Researcher: The target is a Knr4/Smi1-like domain-containing protein from Bacillota: MSKIVTWKNSNGKLLGNEIVDAEKQLNVKFPQDYIEVVSENDGGYPHPNKFKFNDKEEVFNNLISFKEDDYSNIFEVLEDVFDRIVKGVIPIAEDPFGNLICFDFRDKKVPNVIFWNHEVADKDSEKSILFICETFTELLNMLY

The starting nanobody, numbered sequentially along its chain, is: EVQLVESGGGLVQAGGSLRLSCVASGIIKEDSLQAWYRQPPGNERDWVATIKRGSIYYADSVKGRFTVSRDNAKNTLYLQMNSLEPEDTATYYCWDRSQNIWGQGTLVTVSS

Predicted complex (target, then binder):
């Protein structure tokens, strides 16, 4: 059972090979449930957009984009954080505070969903990663 | 090496206004995600506001009273603070995500 999420202010439908090209460059395979959402709603803003994490309210602000002309595209975000983010952790969304929601591909082909805390990452990149849930669809079902 | 320098802090009475500036001394990625944070005395640093191209976000506690703006030609980020309250007393920091740098901070003290 999944909640209805409305996506706004997206770049629209991806018409090219942007996701496949990113998978090749990053050496990962994105889960199909994520691909289906992001291919139709690139860089989109979900409504509802809040979820509970570690007994706190957090924000799913927007999907990270696969379009080169989007300032929050996946490669620009990775360039900003590559020195602090653990290899195998791939950003898929961001919050307003500079933190990231990511897929964790470390030692697995099917990633789970984690929170990356940018302030903790300055001190300890391993402790910056906190588990949220198993799948992208589960994350969307947490939104309220 | 890029540095961020905040200025404009000081002592102000409740209800007053201050304008903070954060000047970058070097090359910053155009339209980089930048933010203001504040640290009240004896407390952890709290998020205040973020600017990125196309969007500006505010913490609920400052929404409607604080305004962020950016002058890219001057490499300067601004925080206009109106209707200041004693709870706004803090050291205010700017942050740039692309360089992952923080300014030294500027102290704002709001007296009742």
């Amino acid at each position: 059972m999944s909640k209805i999420v409305t996506w706004k202010n997206s770049n629209g439908k991806l018409l090219g090979n942007e996701i496949v090209d990113a998978e090749k460059q990053l050496n990962v395979k994105f889960p199909q449930d994520y691909i289906e959402v992001v291919s139709e709603n690139d860089g989109g803003y979900p409504h509802p957009n809040k979820f509970k994490f570690n007994d706190k309210e957090e924000v799913f602000n927007n999907l990270i984009s696969f379009k080169e002309d989007d300032y929050s595209n996946i490669f620009e975000v990775l360039e900003d954080v590559f020195d602090r983010i653990v290899k195998g952790v791939i950003p898929i969304a961001e919050d307003p505070f500079g933190n990231l929601i990511c897929f964790d591909f470390r030692d697995k082909k099917v990633p789970n969903v984690i929170f990356w805390n940018h302030e903790v990452a300055d001190k300890d990149s391993e402790k910056s990663i906190l588990f949220i849930c198993e799948t992208f669809t589960e994350l969307l079902n947490m939104l309220y | 090496e890029v540095q961020l320098v905040e200025s404009g802090g000081g002592l102000v009475q409740a209800g007053g206004s201050l304008r903070l500036s954060c000047v970058a001394s070097g090359i910053i990625k155009e339209d980089s995600l930048q933010a203001w944070y504040r640290q009240p005395p004896g407390n952890e640093r709290d998020w205040v506001a973020t600017i990125k191209r196309g969007s500006i976000y505010y913490a609920d506690s400052v929404k409607g009273r604080f305004t962020v703006s950016r002058d890219n030609a001057k490499n300067t980020l601004y925080l206009q603070m109106n209707s200041l309250e004693p709870e706004d007393t803090a050291t205010y920091y700017c942050w740039d995500r692309s360089q992952n740098i923080w300014g030294q901070g500027t102290l704002v003290t709001v007296s009742s």

Modeller: Every structure and binding effect here is predicted, not measured.

Researcher: Does K29Y/S55W/S98Y in the nanobody tend to improve or spoil binding?

Modeller: It is predicted to spoil it badly. Lys29 in CDR1 starts with salt bridges to target Glu76 and Asp80, while Ser55 in CDR2 and Ser98 in CDR3 only graze target Tyr45 and Asp80, respectively. The candidate has no reliable binding arrangement, and either lost charge or added bulk could be responsible.

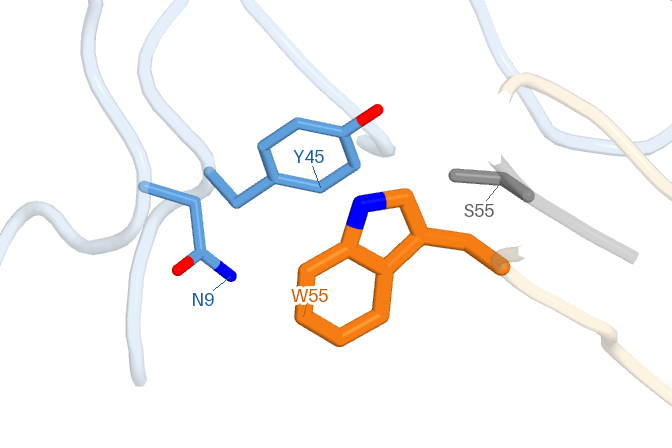
S55W is shown with the old side chain gray, the new one orange, and target Asn9 and Tyr45 blue. Dashes in these pictures mark polar contacts in a single prediction; the description keeps to bonds found in a majority of the models.

Researcher: If R53G/S55E/Q99G/N100D were made, would it lose grip?

Modeller: No, its predicted grip tightens, and it becomes the current lead. In CDR3, Gln99 has no lasting contact, whereas Gly99 forms a backbone-to-backbone hydrogen bond with target Asp80. Asp100 stays against target Arg84, though it trades a hydrogen bond to target Asp122 for a like-charge approach. In CDR2, Gly53 gives up most packing with target Tyr71, and Glu55 remains peripheral. The backbone bond may help, but no substitution is isolated.

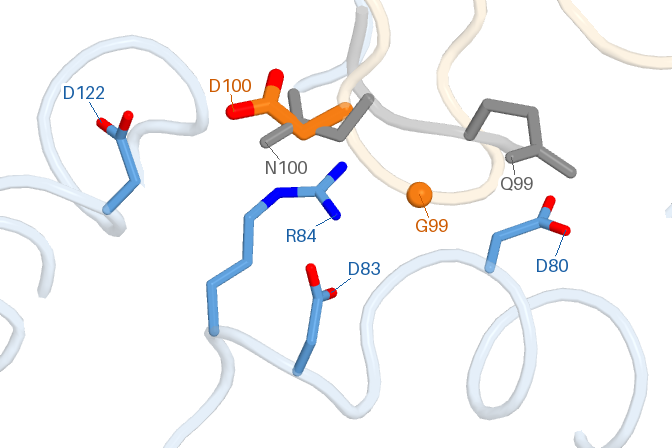
N100D and Q99G are shown with target Asp80, Asp83, Arg84 and Asp122.

Researcher: True or false: compared with the current lead, K29Y changes binding very little.

Modeller: False; predicted binding deteriorates sharply. Lys29 pairs with target Glu76 and Asp80 and hydrogen-bonds to the Glu76 backbone. With tyrosine, no dependable complex emerges, suggesting that this acidic helix needs a positive partner.

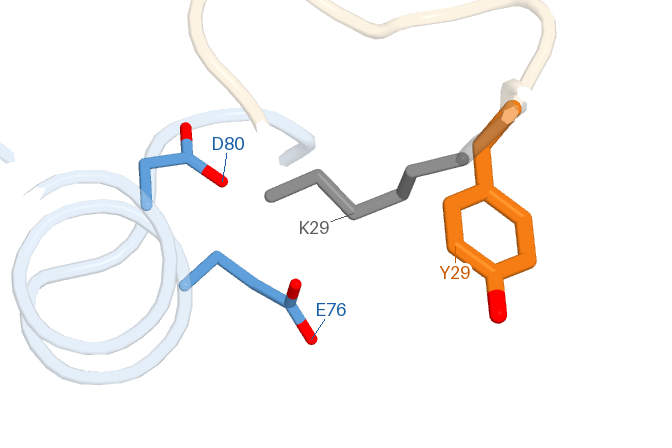
K29Y is overlaid on the earlier pose beside target Glu76 and Asp80.

Researcher: Does S98A help or harm binding?

Modeller: Neither, by prediction, so the current lead stays. Alanine still rests against target Asp80 but loses serine's hydrogen bond to it, and binder Lys29 loses its bond to the target backbone. Both bonds appear dispensable.

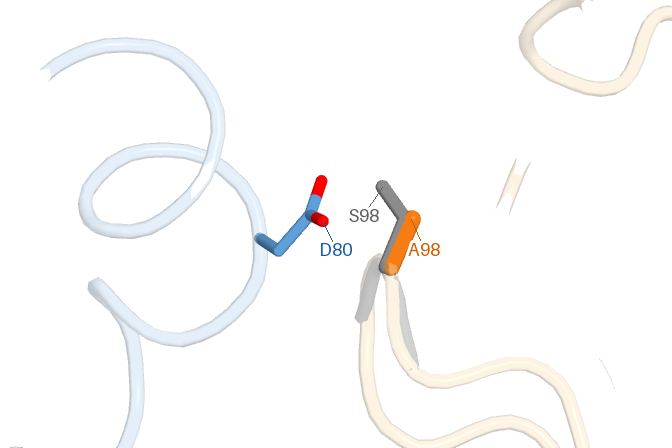
S98A is shown beside target Asp80.

Researcher: Would D31N/K52R/S98A loosen the grip?

Modeller: No, the modelled grip tightens, and all three substitutions enter the current lead. Arg52 in CDR2 keeps lysine's hydrogen bond to target Asn62 and salt bridge to Glu94, adding a hydrogen bond to target Tyr45 and packing against Tyr71. Asn31 in CDR1 and Ala98 keep their packing but lose hydrogen bonds to target Tyr71 and Asp80, respectively. Arginine's broad, flat tip plausibly suits this acidic and aromatic patch, though Asn31 may contribute too.

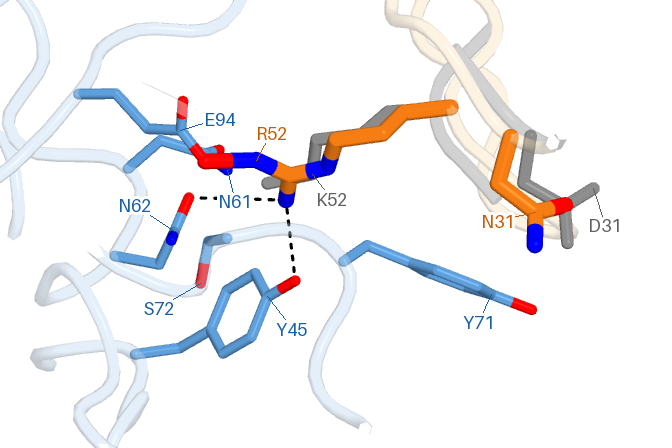
K52R and D31N are shown with target Tyr45, Asn62, Tyr71 and Glu94.

Researcher: True or false: N31V/W95N/R97Y makes little difference.

Modeller: False; computed binding is far worse, with no trustworthy placement. In the current lead, Asn31 touches target Tyr71, and Trp95 in CDR3 lies against target Gly98 and His118. Binder Arg97 bridges target Asp80 and Glu94 while resting on Val77 and Val81. Losing both a large ring and a positive charge probably strips CDR3 of its anchors.

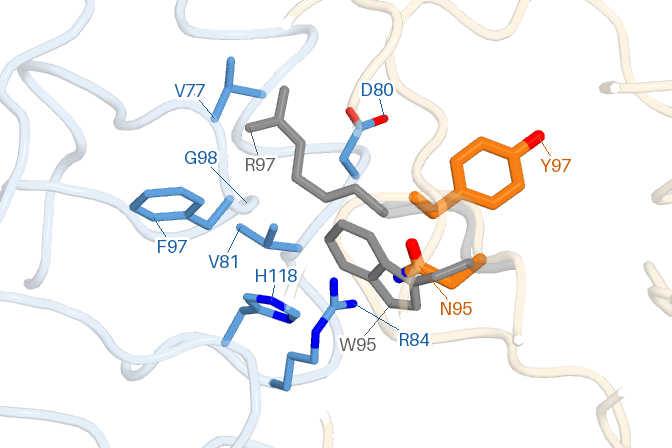
R97Y and W95N are overlaid on the earlier pose near target Asp80, Val81, Gly98 and His118.

Researcher: Does R52Q/W95R/G99W tend to improve or spoil binding?

Modeller: It is expected to spoil it severely, and the complex becomes uncertain. Glutamine cannot keep Arg52's salt bridge to target Glu94, arginine replaces the ring against target His118, and tryptophan adds bulk where Gly99 meets the target backbone. Any of these could be costly.

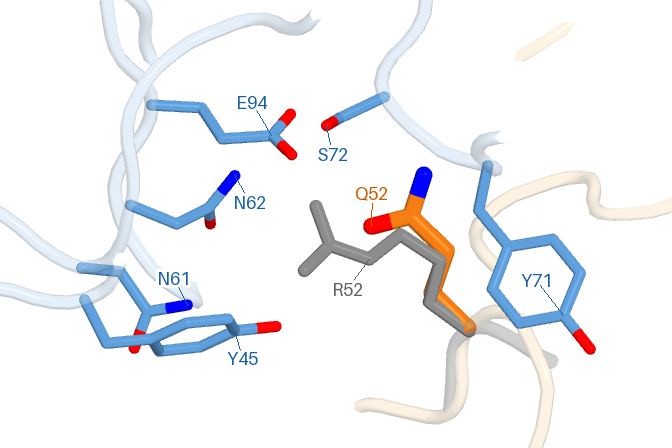
R52Q is overlaid on the earlier pose near target Tyr45, Asn62, Tyr71 and Glu94.

Researcher: If G99Q alone were made, would the nanobody lose grip?

Modeller: Yes, its predicted grip loosens. Restoring glutamine removes the backbone hydrogen bond with target Asp80. New contacts elsewhere, including a salt bridge from binder Asp100 to target Arg84, do not compensate. Glycine's small size or flexibility probably lets the loop approach the helix.

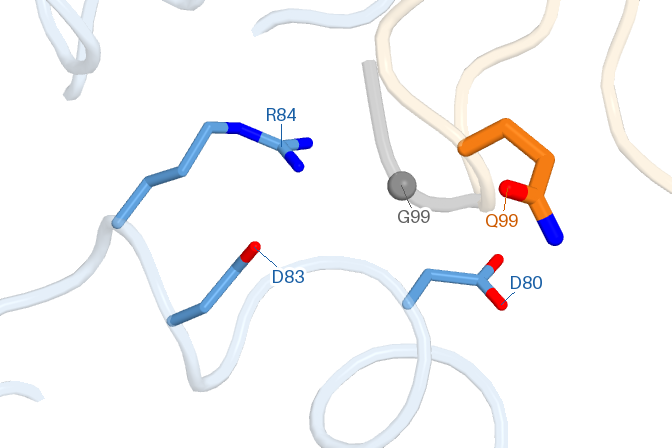
G99Q is shown with target Asp80, Asp83 and Arg84.

Researcher: True or false: N31G/G53D/E55D/W95Y leaves binding much as it is.

Modeller: False; modelled binding deteriorates greatly. Tyr95 hydrogen-bonds to target His118 but lacks tryptophan's contact with target Gly98. Gly31 and Asp53 offer target Tyr71 little or nothing, while Asp55 keeps a hydrogen bond to target Tyr45. Binder Arg97 and Gly99 also lose their bonds to target Asp80, so the damage may spread along CDR3.

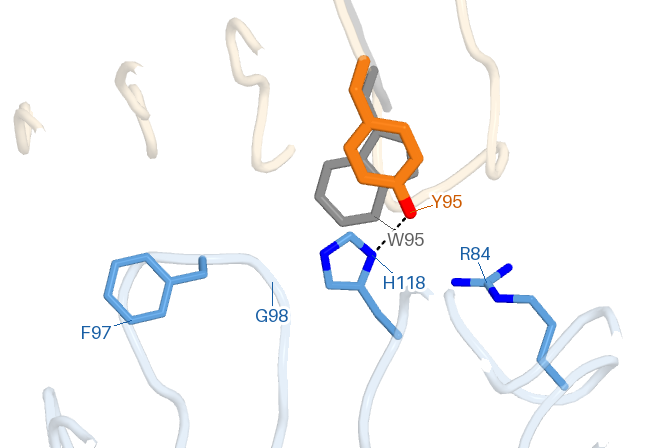
W95Y is shown with target Arg84, Phe97, Gly98 and His118.

Researcher: Is L33I/T50I/R52P/D100A better or worse for binding?

Modeller: Far worse, by prediction, with no convincing fit. In the current lead, Leu33 in CDR1 skims target Glu94, Thr50 in CDR2 hydrogen-bonds to the backbone of target Pro96, and Asp100 meets target Arg84. Ile50 lacks the hydroxyl for that bond, and proline can supply none of Arg52's polar contacts, making both likely liabilities.

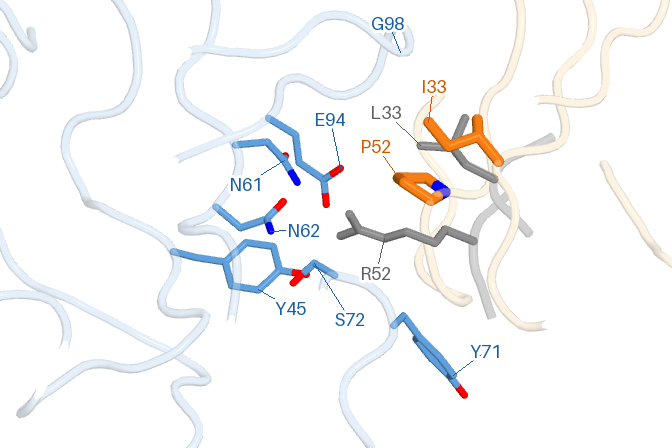
R52P and L33I are overlaid on the earlier pose near target Tyr45, Tyr71, Glu94 and Gly98.

Researcher: Would T50I/E55D/G99S weaken the hold?

Modeller: Yes, the computed hold weakens drastically, and the nanobody cannot be placed reliably. All three original residues make hydrogen bonds: Thr50 to target Pro96, Glu55 to target Tyr45, and Gly99 to target Asp80. Losing glycine may hurt as it does in G99Q, but the effects cannot be separated.

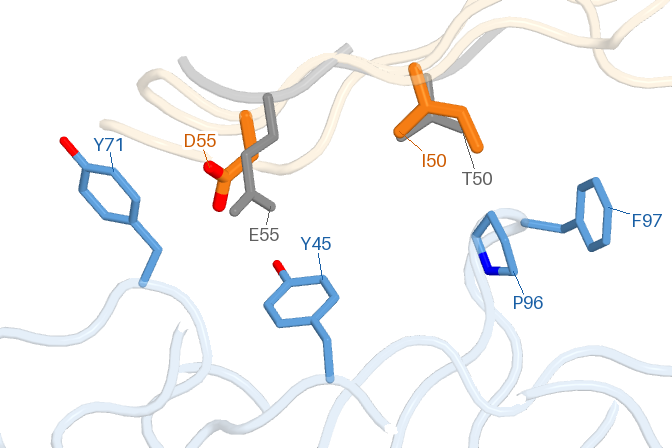
T50I and E55D are shown with target Tyr45, Tyr71, Pro96 and Phe97.

Researcher: True or false: L33Y/T50Y/R52G/R97S changes binding very little.

Modeller: False; predicted binding falls steeply, leaving no credible arrangement. The candidate removes both arginines that pair with target Glu94, and puts large rings in place of Leu33 and the hydrogen-bonding Thr50. Lost charge pairing and crowding are both plausible causes.

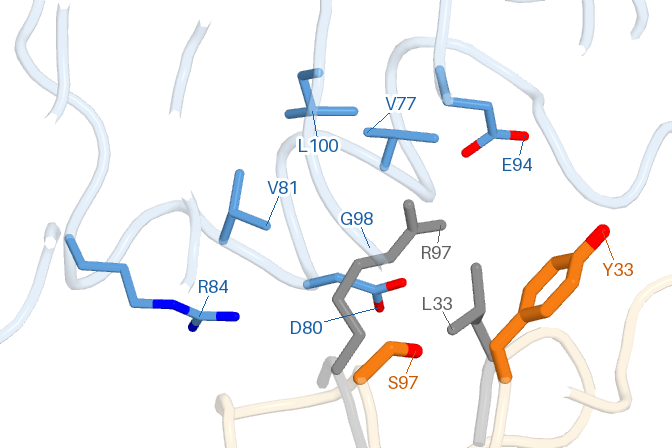
R97S and L33Y are overlaid on the earlier pose near target Asp80, Val81, Glu94 and Gly98.

Researcher: Does W95L by itself tend to improve or spoil binding?

Modeller: It is predicted to spoil it badly. Tryptophan covers target Gly98 and His118, whereas leucine only brushes His118. Binder Leu33 and Arg97 pick up contact with target Gly98, but Arg97 loses its salt bridge to target Asp80. Hydrophobicity alone seems insufficient here; the broad double ring probably matters.

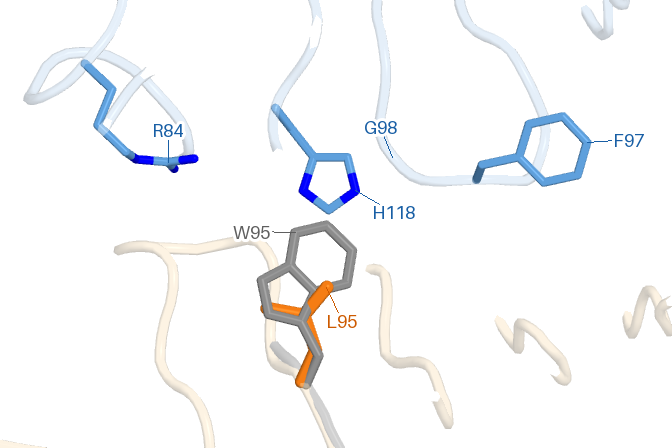
W95L is shown with target Arg84, Phe97, Gly98 and His118.

Researcher: If L33F were made, would it lose grip?

Modeller: No, its expected grip tightens, and it becomes the current lead. Leucine hardly reaches target Glu94, while phenylalanine settles against target Phe97 and Gly98. Binder Arg97 also gains packing with target Asp80. The ring likely fills spare room beside a nonpolar target loop.

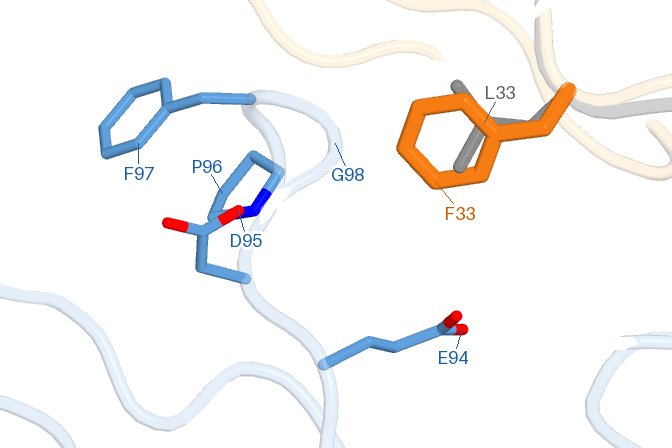
L33F is shown with target Glu94, Pro96, Phe97 and Gly98.

Researcher: True or false: N31Y/E55M/Y57M/W95S has little effect.

Modeller: False; modelled binding is much poorer, with no clear placement. In the current lead, Asn31 hydrogen-bonds to target Tyr71, Glu55 grazes target Tyr45, and Tyr57 in CDR2 contacts target Asn61 and Pro96. Given W95L, losing the tryptophan could be enough, although the other substitutions may add to the damage.

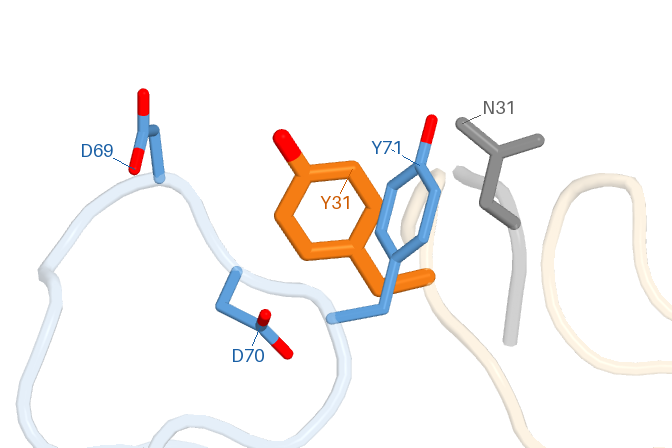
N31Y is overlaid on the earlier pose beside target Asp69, Asp70 and Tyr71.

Researcher: Does F33W/G53F/A98V help or harm binding?

Modeller: It is predicted to harm it greatly. Trp33 spreads over target Glu94, Asp95, Pro96 and Gly98 but leaves Phe97. Phe53 meets target Tyr71 more fully than glycine does, and Val98 stays against target Asp80. These contacts do not explain so large a loss.

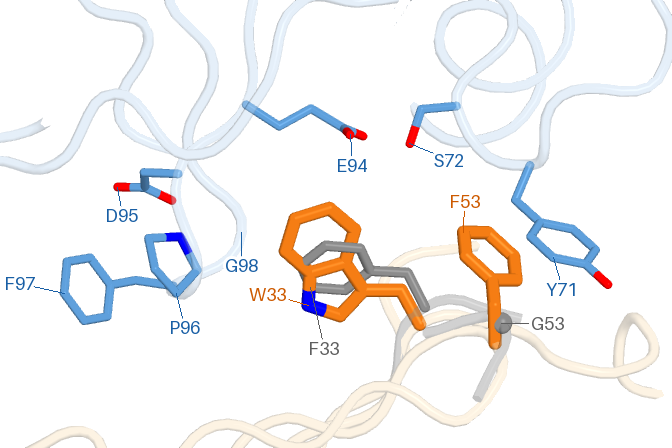
F33W and G53F are shown with target Tyr71, Glu94, Pro96 and Phe97.

Researcher: Would Y57L loosen the grip?

Modeller: No, the predicted grip stays about the same, and the current lead keeps Tyr57. Leucine loses the hydrogen bond and packing with target Asn61 but still touches target Pro96, while binder Glu55 gains packing against target Tyr45. Nonpolar contact with the proline may be sufficient.

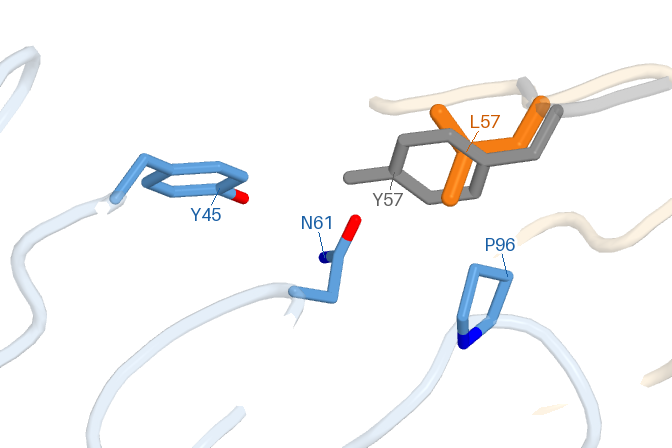
Y57L is shown with target Tyr45, Asn61 and Pro96.

Researcher: Which design is best overall?

Modeller: The one carrying D31N/L33F/K52R/R53G/S55E/S98A/Q99G/N100D, which is predicted to bind far better than the starting nanobody, with a confidently modelled interface. Its sequence is: EVQLVESGGGLVQAGGSLRLSCVASGIIKENSFQAWYRQPPGNERDWVATIRGGEIYYADSVKGRFTVSRDNAKNTLYLQMNSLEPEDTATYYCWDRAGDIWGQGTLVTVSS

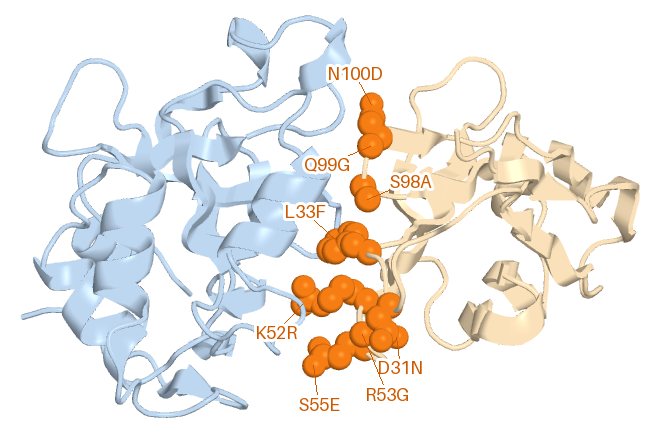
The final complex is shown with the target pale blue, the binder pale orange, and side chains that differ from the start as orange spheres.

Researcher: What does this target want from a binder?

Modeller: The predictions favor positive side chains facing its acidic residues: Lys29 against target Glu76 and Asp80, Arg52 against target Glu94, and Arg97 between target Asp80 and Glu94. Of these, only Lys29 is tested alone. They also favor well-fitted aromatic rings, with Phe33 against target Phe97 and Gly98, and Trp95 against target Gly98 and His118. Glycine is preferred at binder position 99, where the backbones meet.

Thr50 supplies a hydrogen bond to the target backbone at Pro96, though it is only ever replaced alongside other residues. The framework contributes too, with Tyr37 bonding to target Phe97 and His118, Trp47 resting on target Pro96 and Phe97, and Arg45 pairing with target Glu119, but no candidate tests those three. Binder positions 57 and 98 are more forgiving, accepting leucine and alanine, respectively.

The predictions argue against removing those positive charges, shrinking Trp95 or giving position 99 a side chain. They also caution against enlarging positions 33, 53 and 98 together, since more contact need not mean a better fit.